The target is a PqqD family protein from a candidate division KSB1 bacterium.

Target sequence: MMITLHSKLQPSPQAIYTRLSEDEGVLLHLDTKRYYTLNETGSVIWNHLDKGLSLAEVAGKLQLEYEVEIQQAQNSVLRLAQELNQEKLVELCGE

Starting nanobody, numbered sequentially along the chain: QVQLQESGGGLVQAGGSLRLSCAASGSIFRNSIMGWYRQAPGKQRELLASIDPYGSTNYADSVKDRFTISRDNAKNTVYLQINSLKPEDTAVYYCNSKPYRNSEFERLYWGQGTQVTVSS

Backbone model:
Amino acid sequence: MMITLHSKLQPSPQAIYTRLSEDEGVLLHLDTKRYYTLNETGSVIWNHLDKGLSLAEVAGKLQLEYEVEIQQAQNSVLRLAQELNQEKLVELCGE
Amino acid sequence: QVQLQESGGGLVQAGGSLRLSCAASGSIFRNSIMGWYRQAPGKQRELLASIDPYGSTNYADSVKDRFTISRDNAKNTVYLQINSLKPEDTAVYYCNSKPYRNSEFERLYWGQGTQVTVSS
């Protein structure tokens, strides 16, 4: 399964997100029982995923929220999306 | 399946001491912040102490004068020395690990816990 900037993802029904602080969150996968941390950037990306946005659009929102170049935001979003998908914490829309 | 394992708990008299150990696989231990937590029945799990890969430590105010965290990188083991124990220290003690670098997304591991019971 190839994830691109045109892809749209949504949180898995099995993924539970809990905000730990202003800067951190935790994900729990209910089937695997694995825990994960998300830093500030990861938590922001996660919170944009259920809004019907492409990954390119999510990266645009990161650029607006941080002083980063669009390429850096796109690389961060793609990397996180691929890792979340590998751990079955998200689903591609249209799978 | 078990990637962190605590040991060293037990029954101890008030005023006594225990040394807890948490053994980890090398891949989990390397470049990780190791932490000790405890949870009494019906209470939230609380952070007691943490230690980074370079030996820098952090302690909860409630325990900083009585508890000491240390690590042995050659044995992939973190220790918690718990002194001057009080009945209120009775709890299940857990270790965890999280990567030292605070990247966007990282696996968080917990041990199964070891019971500490302090009698008066």
């Amino acid at each position: 399964m190839m994830i691109t900037l045109h892809s749209k993802l949504q949180p898995s029904p099995q993924a539970i997100y809990t905000r730990l602080s202003e800067d951190e969150g935790v994900l729990l996968h209910l089937d695997t029982k694995r825990y994960y941390t998300l830093n500030e950037t990861g938590s922001v990306i996660w919170n944009h995923l259920d809004k019907g946005l492409s990954l390119a659009e999510v990266a645009g929102k990161l650029q607006l929220e941080y002083e980063v170049e669009i390429q850096q935001a796109q690389n961060s979003v793609l990397r996180l999306a691929q890792e979340l998908n590998q751990e079955k914490l998200v689903e591609l829309c249209g799978e | 399946q078990v990637q962190l394992q605590e040991s060293g708990g037990g029954l101890v008299q008030a005023g006594g001491s225990l040394r807890l150990s948490c053994a980890a696989s090398g891949s989990i231990f390397r470049n990780s912040i190791m932490g000790w937590y405890r949870q009494a029945p019906g209470k939230q799990r609380e952070l007691l102490a943490s230690i980074d890969p370079y030996g820098s430590t952090n302690y909860a105010d409630s325990v900083k004068d009585r508890f000491t965290i240390s690590r042995d990188n050659a044995k992939n083991t973190v220790y918690l020395q718990i002194n001057s124990l009080k009945p209120e220290d009775t709890a299940v003690y857990y270790c965890n690990s999280k990567p030292y670098r605070n990247s966007e997304f990282e696996r968080l591991y917990w041990g199964q816990g070891t019971q500490v019971t302090v009698s008066s």

Nothing here has been tested at the bench, and all structures and effects on binding are computed.

Q: Does the nanobody mutation R107D gain or lose affinity compared with the starting design, our first baseline?

A: It is predicted to lose affinity. In the CDR3 loop, Arg107 lies against target Arg34 and Tyr36. Aspartate would replace the like-charge pairing with an attraction, yet the design finds no reliable pose. The long arginine side chain may matter more for its packing than for its charge.

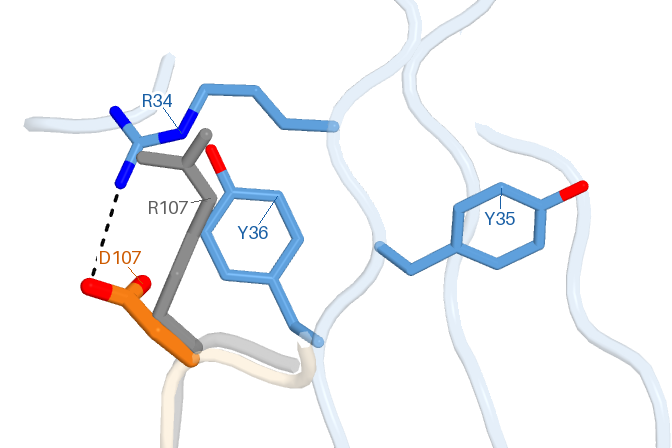
R107D near target Arg34, Tyr35 and Tyr36, with the old side chain gray, the new one orange and the target's residues blue. The close-ups each come from a single predicted structure, whose polar contacts are dashed; some don't hold up in repeat predictions, and the text doesn't count them.

Q: Where does F105L with R107Y stand relative to the baseline?

A: About level in predicted binding, so the baseline stays. Phe105, also in CDR3, sits among target Tyr36, Leu38, Leu80, Glu83, Leu84, Glu87 and Leu89. The smaller leucine no longer reaches Leu80, Glu87 or Leu89. Tyr107 keeps arginine's packing partners without the repulsion, and binder Glu104 now touches target Gly42. Gains and losses may cancel.

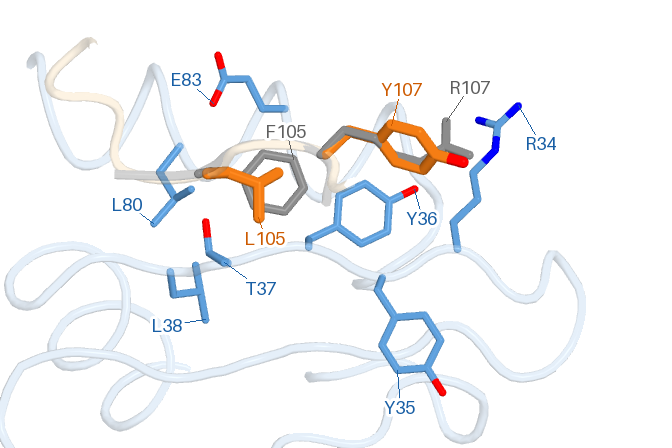
F105L and R107Y beside target Arg34 through Leu38, Leu80 and Glu83.

Q: Should F105L with L108F be considered a gain-of-binding design?

A: No, it is predicted to lose binding, and its placement is uncertain. CDR3's Leu108 rests on the target strand from Tyr35 to Thr37 and forms a backbone hydrogen bond with Tyr35. Since F105L was tolerated with R107Y, the bulky Phe108 is the likelier cause, though neither mutation is tried alone.

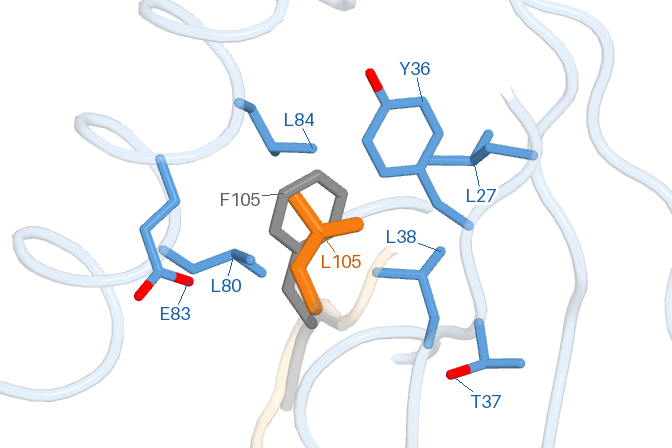
F105L among target Leu27, Tyr36, Thr37, Leu38, Leu80, Glu83 and Leu84.

Q: Is there any binding penalty from E104D with R107T?

A: Yes, the model predicts a penalty and settles on no convincing pose. Glu104 in CDR3 bonds backbone to backbone with target Asn39, touches Thr41 and forms a salt bridge with Arg79. Both replacements are shorter, so either that bridge or the packing of Arg107 could suffer.

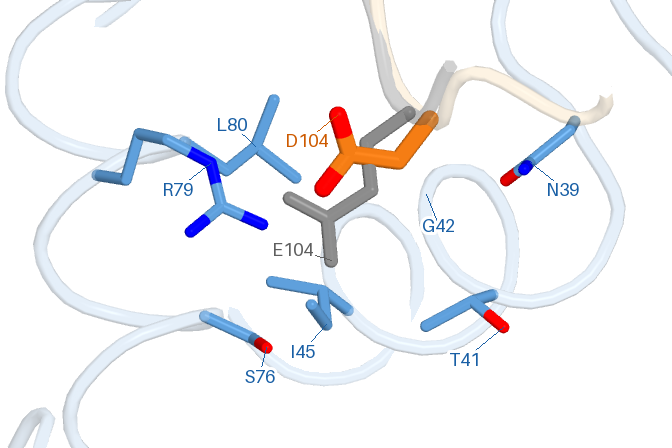
E104D with nearby target residues, including Asn39, Thr41, Gly42 and Arg79.

Q: Is E106M with R107W harmful or helpful to the complex?

A: Harmful, by prediction, with no dependable pose. Glu106 in CDR3 holds target Thr37 through a backbone hydrogen bond, which methionine could in principle keep. Tryptophan may be too large for the space Arg107 occupies, but the two effects cannot be separated.

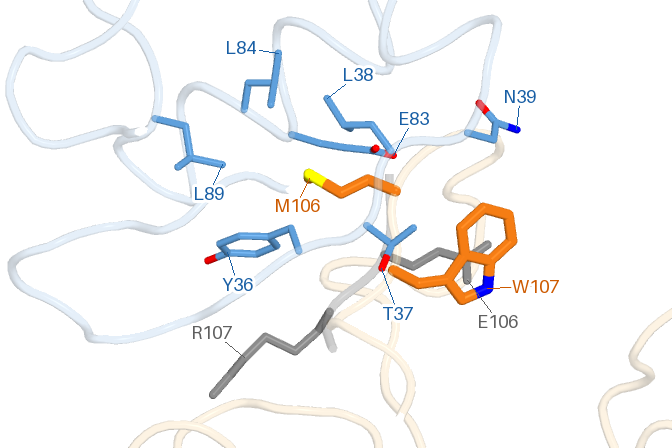
E106M and R107W near target Tyr36 through Asn39, Glu83, Leu84 and Leu89.

Q: Does P99L with E106D gain or lose affinity?

A: It gains predicted affinity and becomes the baseline, carrying both mutations forward. The contacts do not explain why. Neither proline nor leucine at CDR3 position 99 steadily touches the target, and Asp106 keeps the same backbone bond to target Thr37. One or both may help the loop adopt its bound shape.

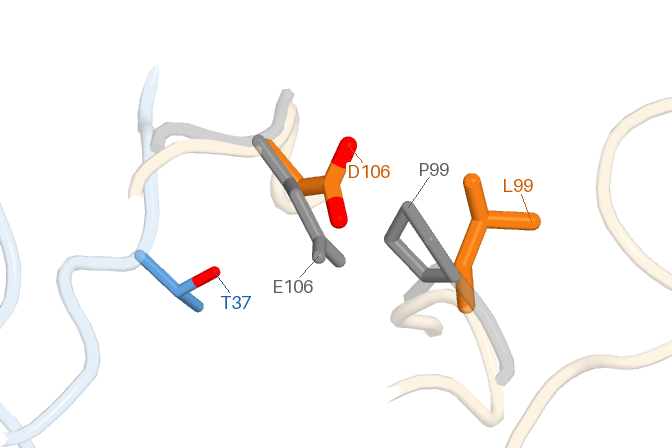
P99L and E106D, shown with target Thr37.

Q: Where does D106A stand relative to this baseline?

A: Behind it in predicted binding. The nanobody docks differently, with the backbone of Ala106 bonding to target Glu67 instead of Thr37. A smaller side chain is therefore not automatically better here, even at a position that binds through its backbone.

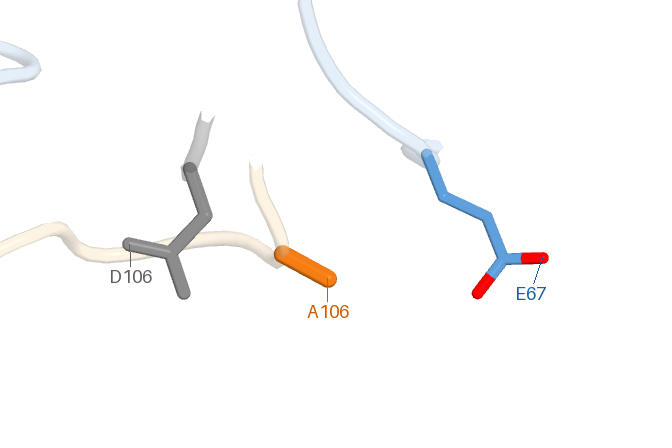
D106A near target Glu67, with the old binder laid onto the new pose.

Q: Should K98Y with R107Y be considered a gain-of-binding design?

A: No, predicted binding falls sharply and no clear pose emerges. Lys98, early in CDR3, forms a salt bridge with target Glu24 that neutral tyrosine cannot make. Tyr107 was tolerated in an earlier pairing, which points toward the loss of lysine without proving it responsible.

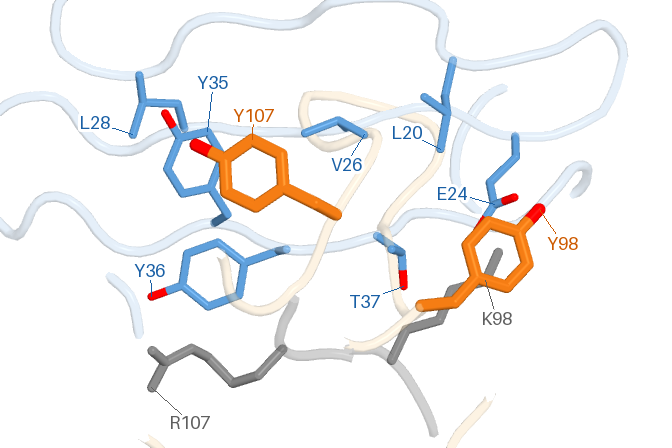
K98Y and R107Y laid onto the earlier design's pose, near target residues including Glu24, Tyr35, Tyr36 and Thr37.

Q: Is there any binding penalty from L108V?

A: Yes, a penalty is predicted. Valine keeps the backbone bond to target Tyr35 and the packing along that strand, but misses Val26, which leucine reaches in this baseline. Binder Ser103 also loses its hydrogen bond to target Asn39. Leucine's extra carbon appears to help seat the loop.

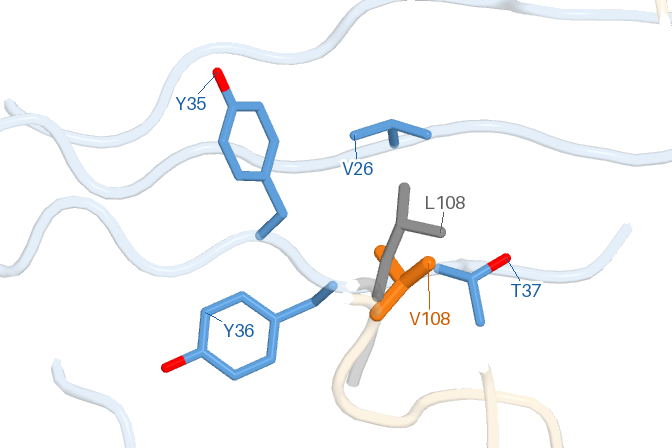
L108V against target Val26, Tyr35, Tyr36 and Thr37.

Q: Is S103I harmful or helpful to the complex?

A: Very harmful in the model, which cannot place the nanobody reliably. Ser103 in CDR3 hydrogen-bonds through its backbone to Asn39, in a target loop. Isoleucine has the same backbone atoms, so its branched, nonpolar bulk probably crowds the site or distorts the loop that presents them.

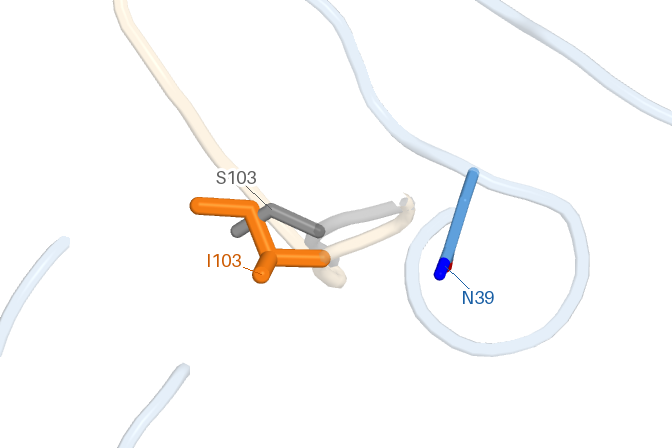
S103I next to target Asn39.

Q: Does D106G gain or lose affinity?

A: It gains a great deal of predicted affinity and becomes the baseline. Gly106 keeps the backbone bond to target Thr37, while binder Lys98 and Tyr100 now close onto Thr37 and binder Asn102 reaches target Arg79. Glycine may permit a backbone shape that lets the loop settle closer. Aspartate tolerates unusual backbone angles better than alanine does, which could explain their order too.

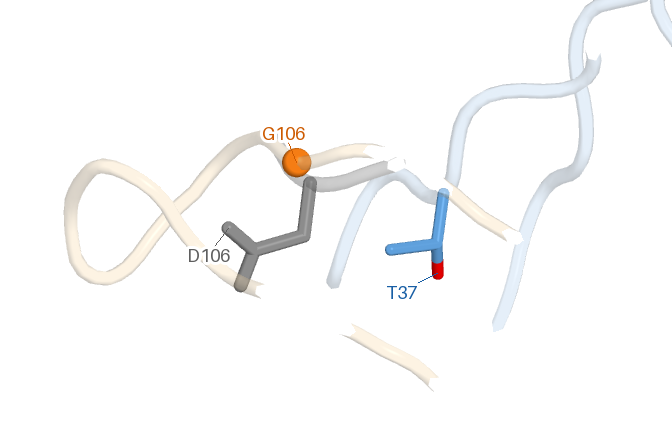
D106G beside target Thr37.

Q: Where does R101D with L108F stand relative to this baseline?

A: Far behind in predicted binding, with no trustworthy pose. Arg101 in CDR3 forms a salt bridge with Glu87 on a target helix, and aspartate would put two negative charges together there. Phe108 has already appeared in a weaker design and may fit poorly in leucine's place. Either could be responsible.

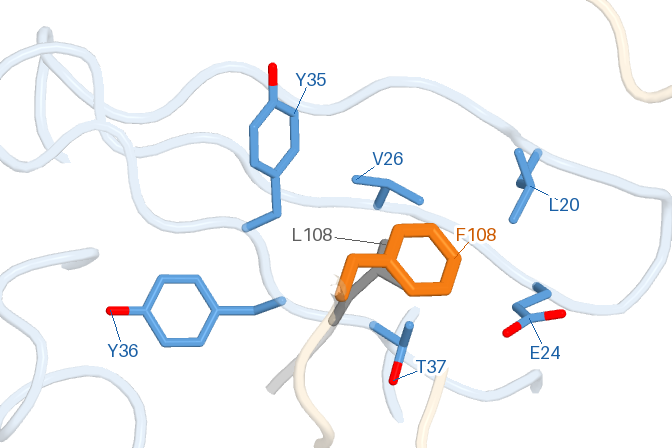
L108F near target Leu20, Glu24, Val26 and Tyr35 through Thr37.

Q: Should N102W with F105H be considered a gain-of-binding design?

A: No, a large loss is predicted and the pose is unresolved. Asn102 in CDR3 touches target Arg79 and hydrogen-bonds to Glu83, a polar spot that may not accommodate tryptophan. Histidine meanwhile brings polar atoms into the leucine-rich pocket that holds Phe105.

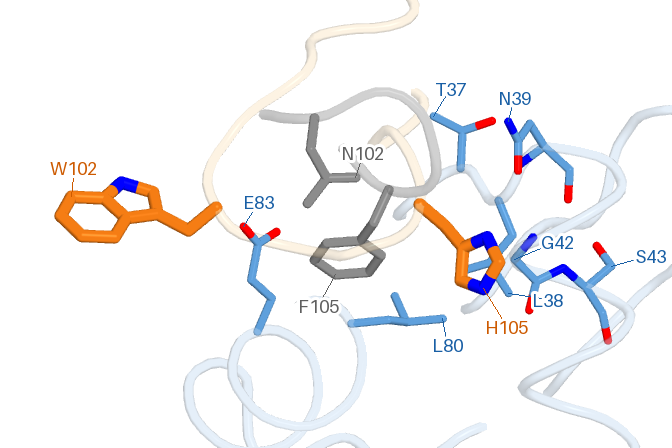
N102W and F105H laid onto the earlier design's pose, near target residues including Leu38, Asn39, Leu80 and Glu83.

Q: Is there any binding penalty from F105Y?

A: Yes, a heavy predicted penalty. The pose changes, and Tyr105 lies outside phenylalanine's pocket, against target Thr41, Tyr66, Val68 and Gln72, with a hydrogen bond to Ser76. The only addition is a hydroxyl, which suggests that the original pocket lacks room or a polar partner for it.

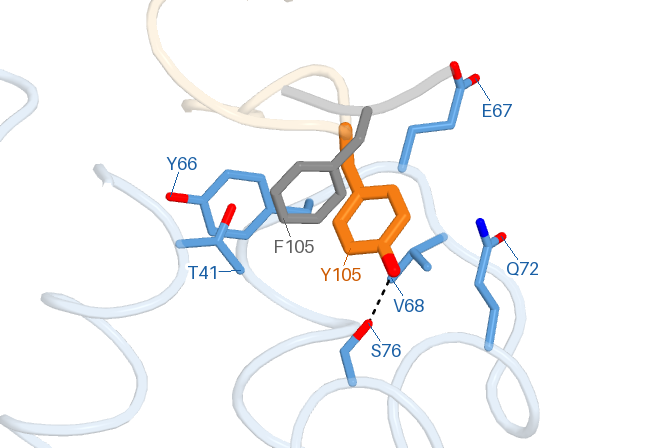
F105Y near target Thr41, Tyr66 through Val68, Gln72 and Ser76, with the old binder laid onto the new pose.

Q: Is Y100T with G106T harmful or helpful to the complex?

A: It is predicted to be very harmful, and the nanobody shifts to another pose. Tyr100 in CDR3 leans on target Thr37, whereas Thr100 makes no lasting contact. The backbone of Thr106 bonds to target Glu67, as that of Ala106 did. That resemblance suggests position 106 contributes, although the lost ring may also matter.

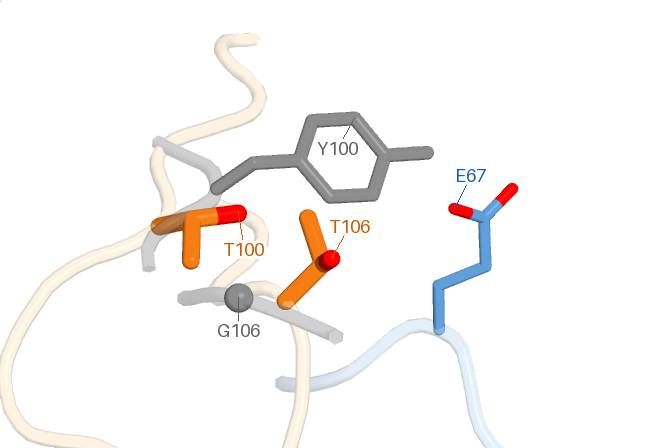
Y100T and G106T near target Glu67, with the old binder laid onto the new pose.

Q: Does Y100F with E104S gain or lose affinity?

A: It is expected to gain affinity, and both mutations enter the baseline. Phe100 stays on target Thr37 and adds contact with Asn39. Ser104 keeps the backbone bond to Asn39 but gives up glutamate's side-chain packing and its salt bridge with target Arg79. That bridge is evidently dispensable in this design, though neither mutation can take the credit alone.

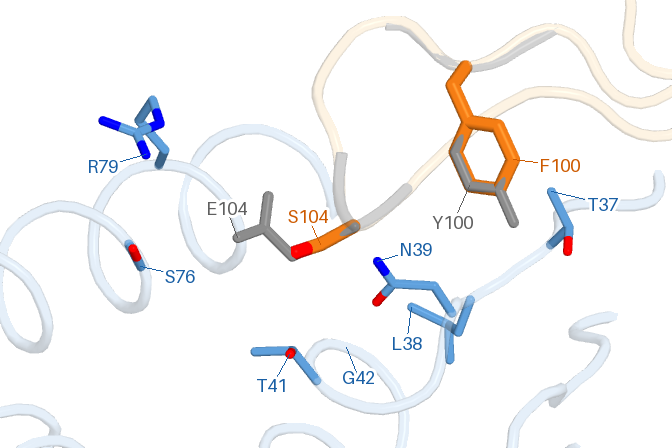
Y100F and E104S near target residues including Thr37, Asn39, Thr41 and Arg79.

Q: Where does K98R with G106P stand relative to this baseline?

A: Far behind in predicted binding, and in a different pose. Arg98 forms a salt bridge with target Glu67 in place of lysine's bridge to Glu24, and Pro106 also moves to Glu67. Proline restricts the backbone and has no amide hydrogen to donate, so it plausibly disrupts the pairing with target Thr37. Arginine's share is unknown.

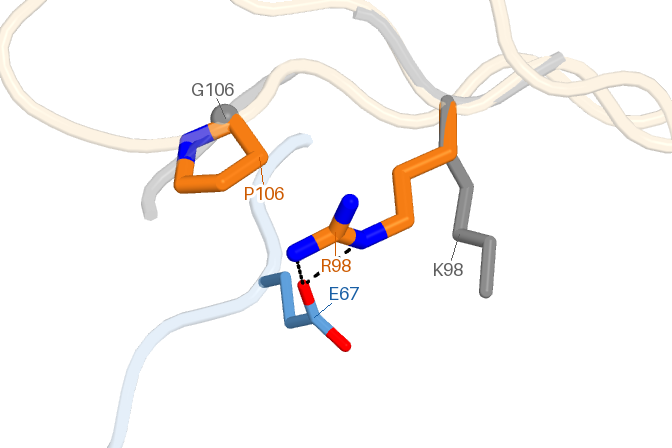
K98R and G106P near target Glu67, with the old binder laid onto the new pose.

Q: Should R101Y with S104A be considered a gain-of-binding design?

A: No, predicted binding is about unchanged, and the baseline stays. Tyr101 replaces the salt bridge to target Glu87 with a hydrogen bond. Ala104 preserves the backbone bond to target Asn39, although binder Phe100 loses touch with that residue. A neutral hydrogen-bond donor seems able to stand in for arginine.

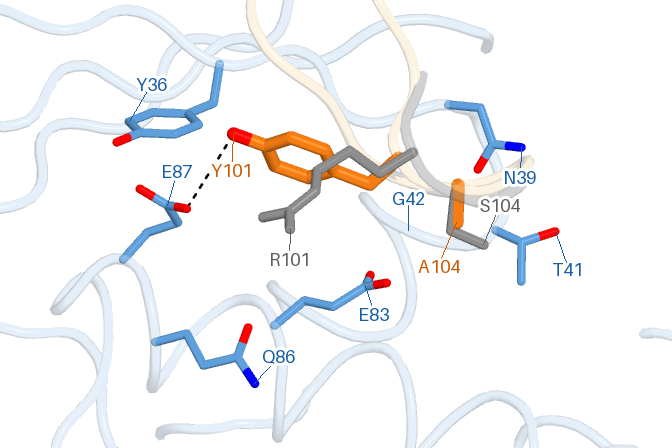
R101Y and S104A near target residues including Asn39, Glu83, Gln86 and Glu87.

Q: Is there any binding penalty from R101I with L108G?

A: Yes, a severe one is predicted, with no credible pose. Isoleucine offers target Glu87 neither a charge nor a side-chain hydrogen bond. Glycine removes the entire side chain that Leu108 lays over target Val26 and the neighboring strand. Both changes probably cost something, especially as even valine weakened the design at 108.

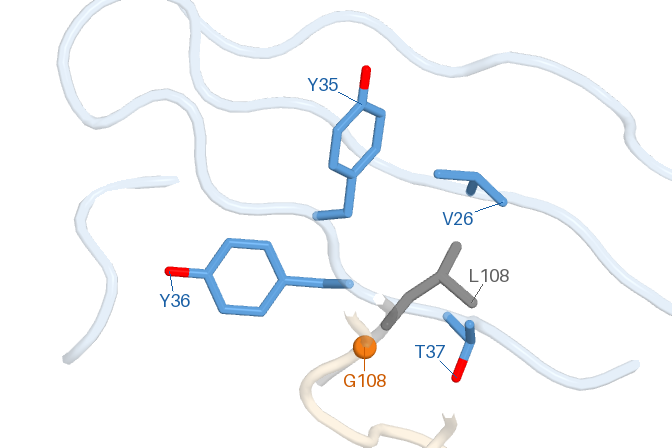
L108G beside target Val26, Tyr35, Tyr36 and Thr37.

The best design overall carries P99L, Y100F, E104S and E106G. It has a confidently modelled interface and is predicted to bind far better than the start.

Final sequence: QVQLQESGGGLVQAGGSLRLSCAASGSIFRNSIMGWYRQAPGKQRELLASIDPYGSTNYADSVKDRFTISRDNAKNTVYLQINSLKPEDTAVYYCNSKLFRNSSFGRLYWGQGTQVTVSS

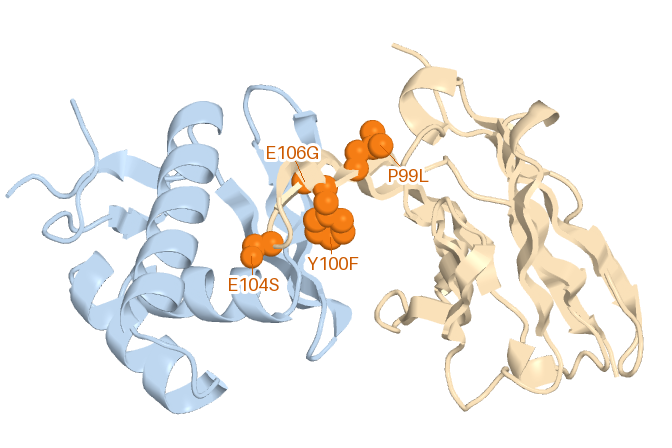
The whole final complex, with the target pale blue, the binder pale orange and the side chains that differ from the start as orange spheres.

For this target, the predictions favor a CDR3 whose backbone pairs with the target's, joining binder positions 104, 106 and 108 to target Asn39, Thr37 and Tyr35. Glycine does best at 106, and a small serine or alanine serves at 104. Phe105 fills the largely hydrophobic pocket between target strand and helix, while Leu108 has the length to reach target Val26.

Around that core, the predictions support Ser103 beside target Asn39, an aromatic ring at 100 over Thr37, Lys98 facing Glu24, and a positive charge or hydrogen-bond donor at 101 facing Glu87. Arginine, or perhaps tyrosine, at 107 supplies packing on target Arg34 and Tyr36. From the binder's framework, Tyr37 bonds to target Glu24, Gln44 bonds to the backbone of Arg19, and Trp110 covers Leu20 and Tyr35.

Single mutations argue against tyrosine at 105, isoleucine at 103, alanine at 106, aspartate at 107 and valine at 108. Less directly, paired mutations weigh against histidine at 105, threonine or proline at 106, phenylalanine or glycine at 108, and leaving target Glu24 or Glu87 without a suitable polar partner.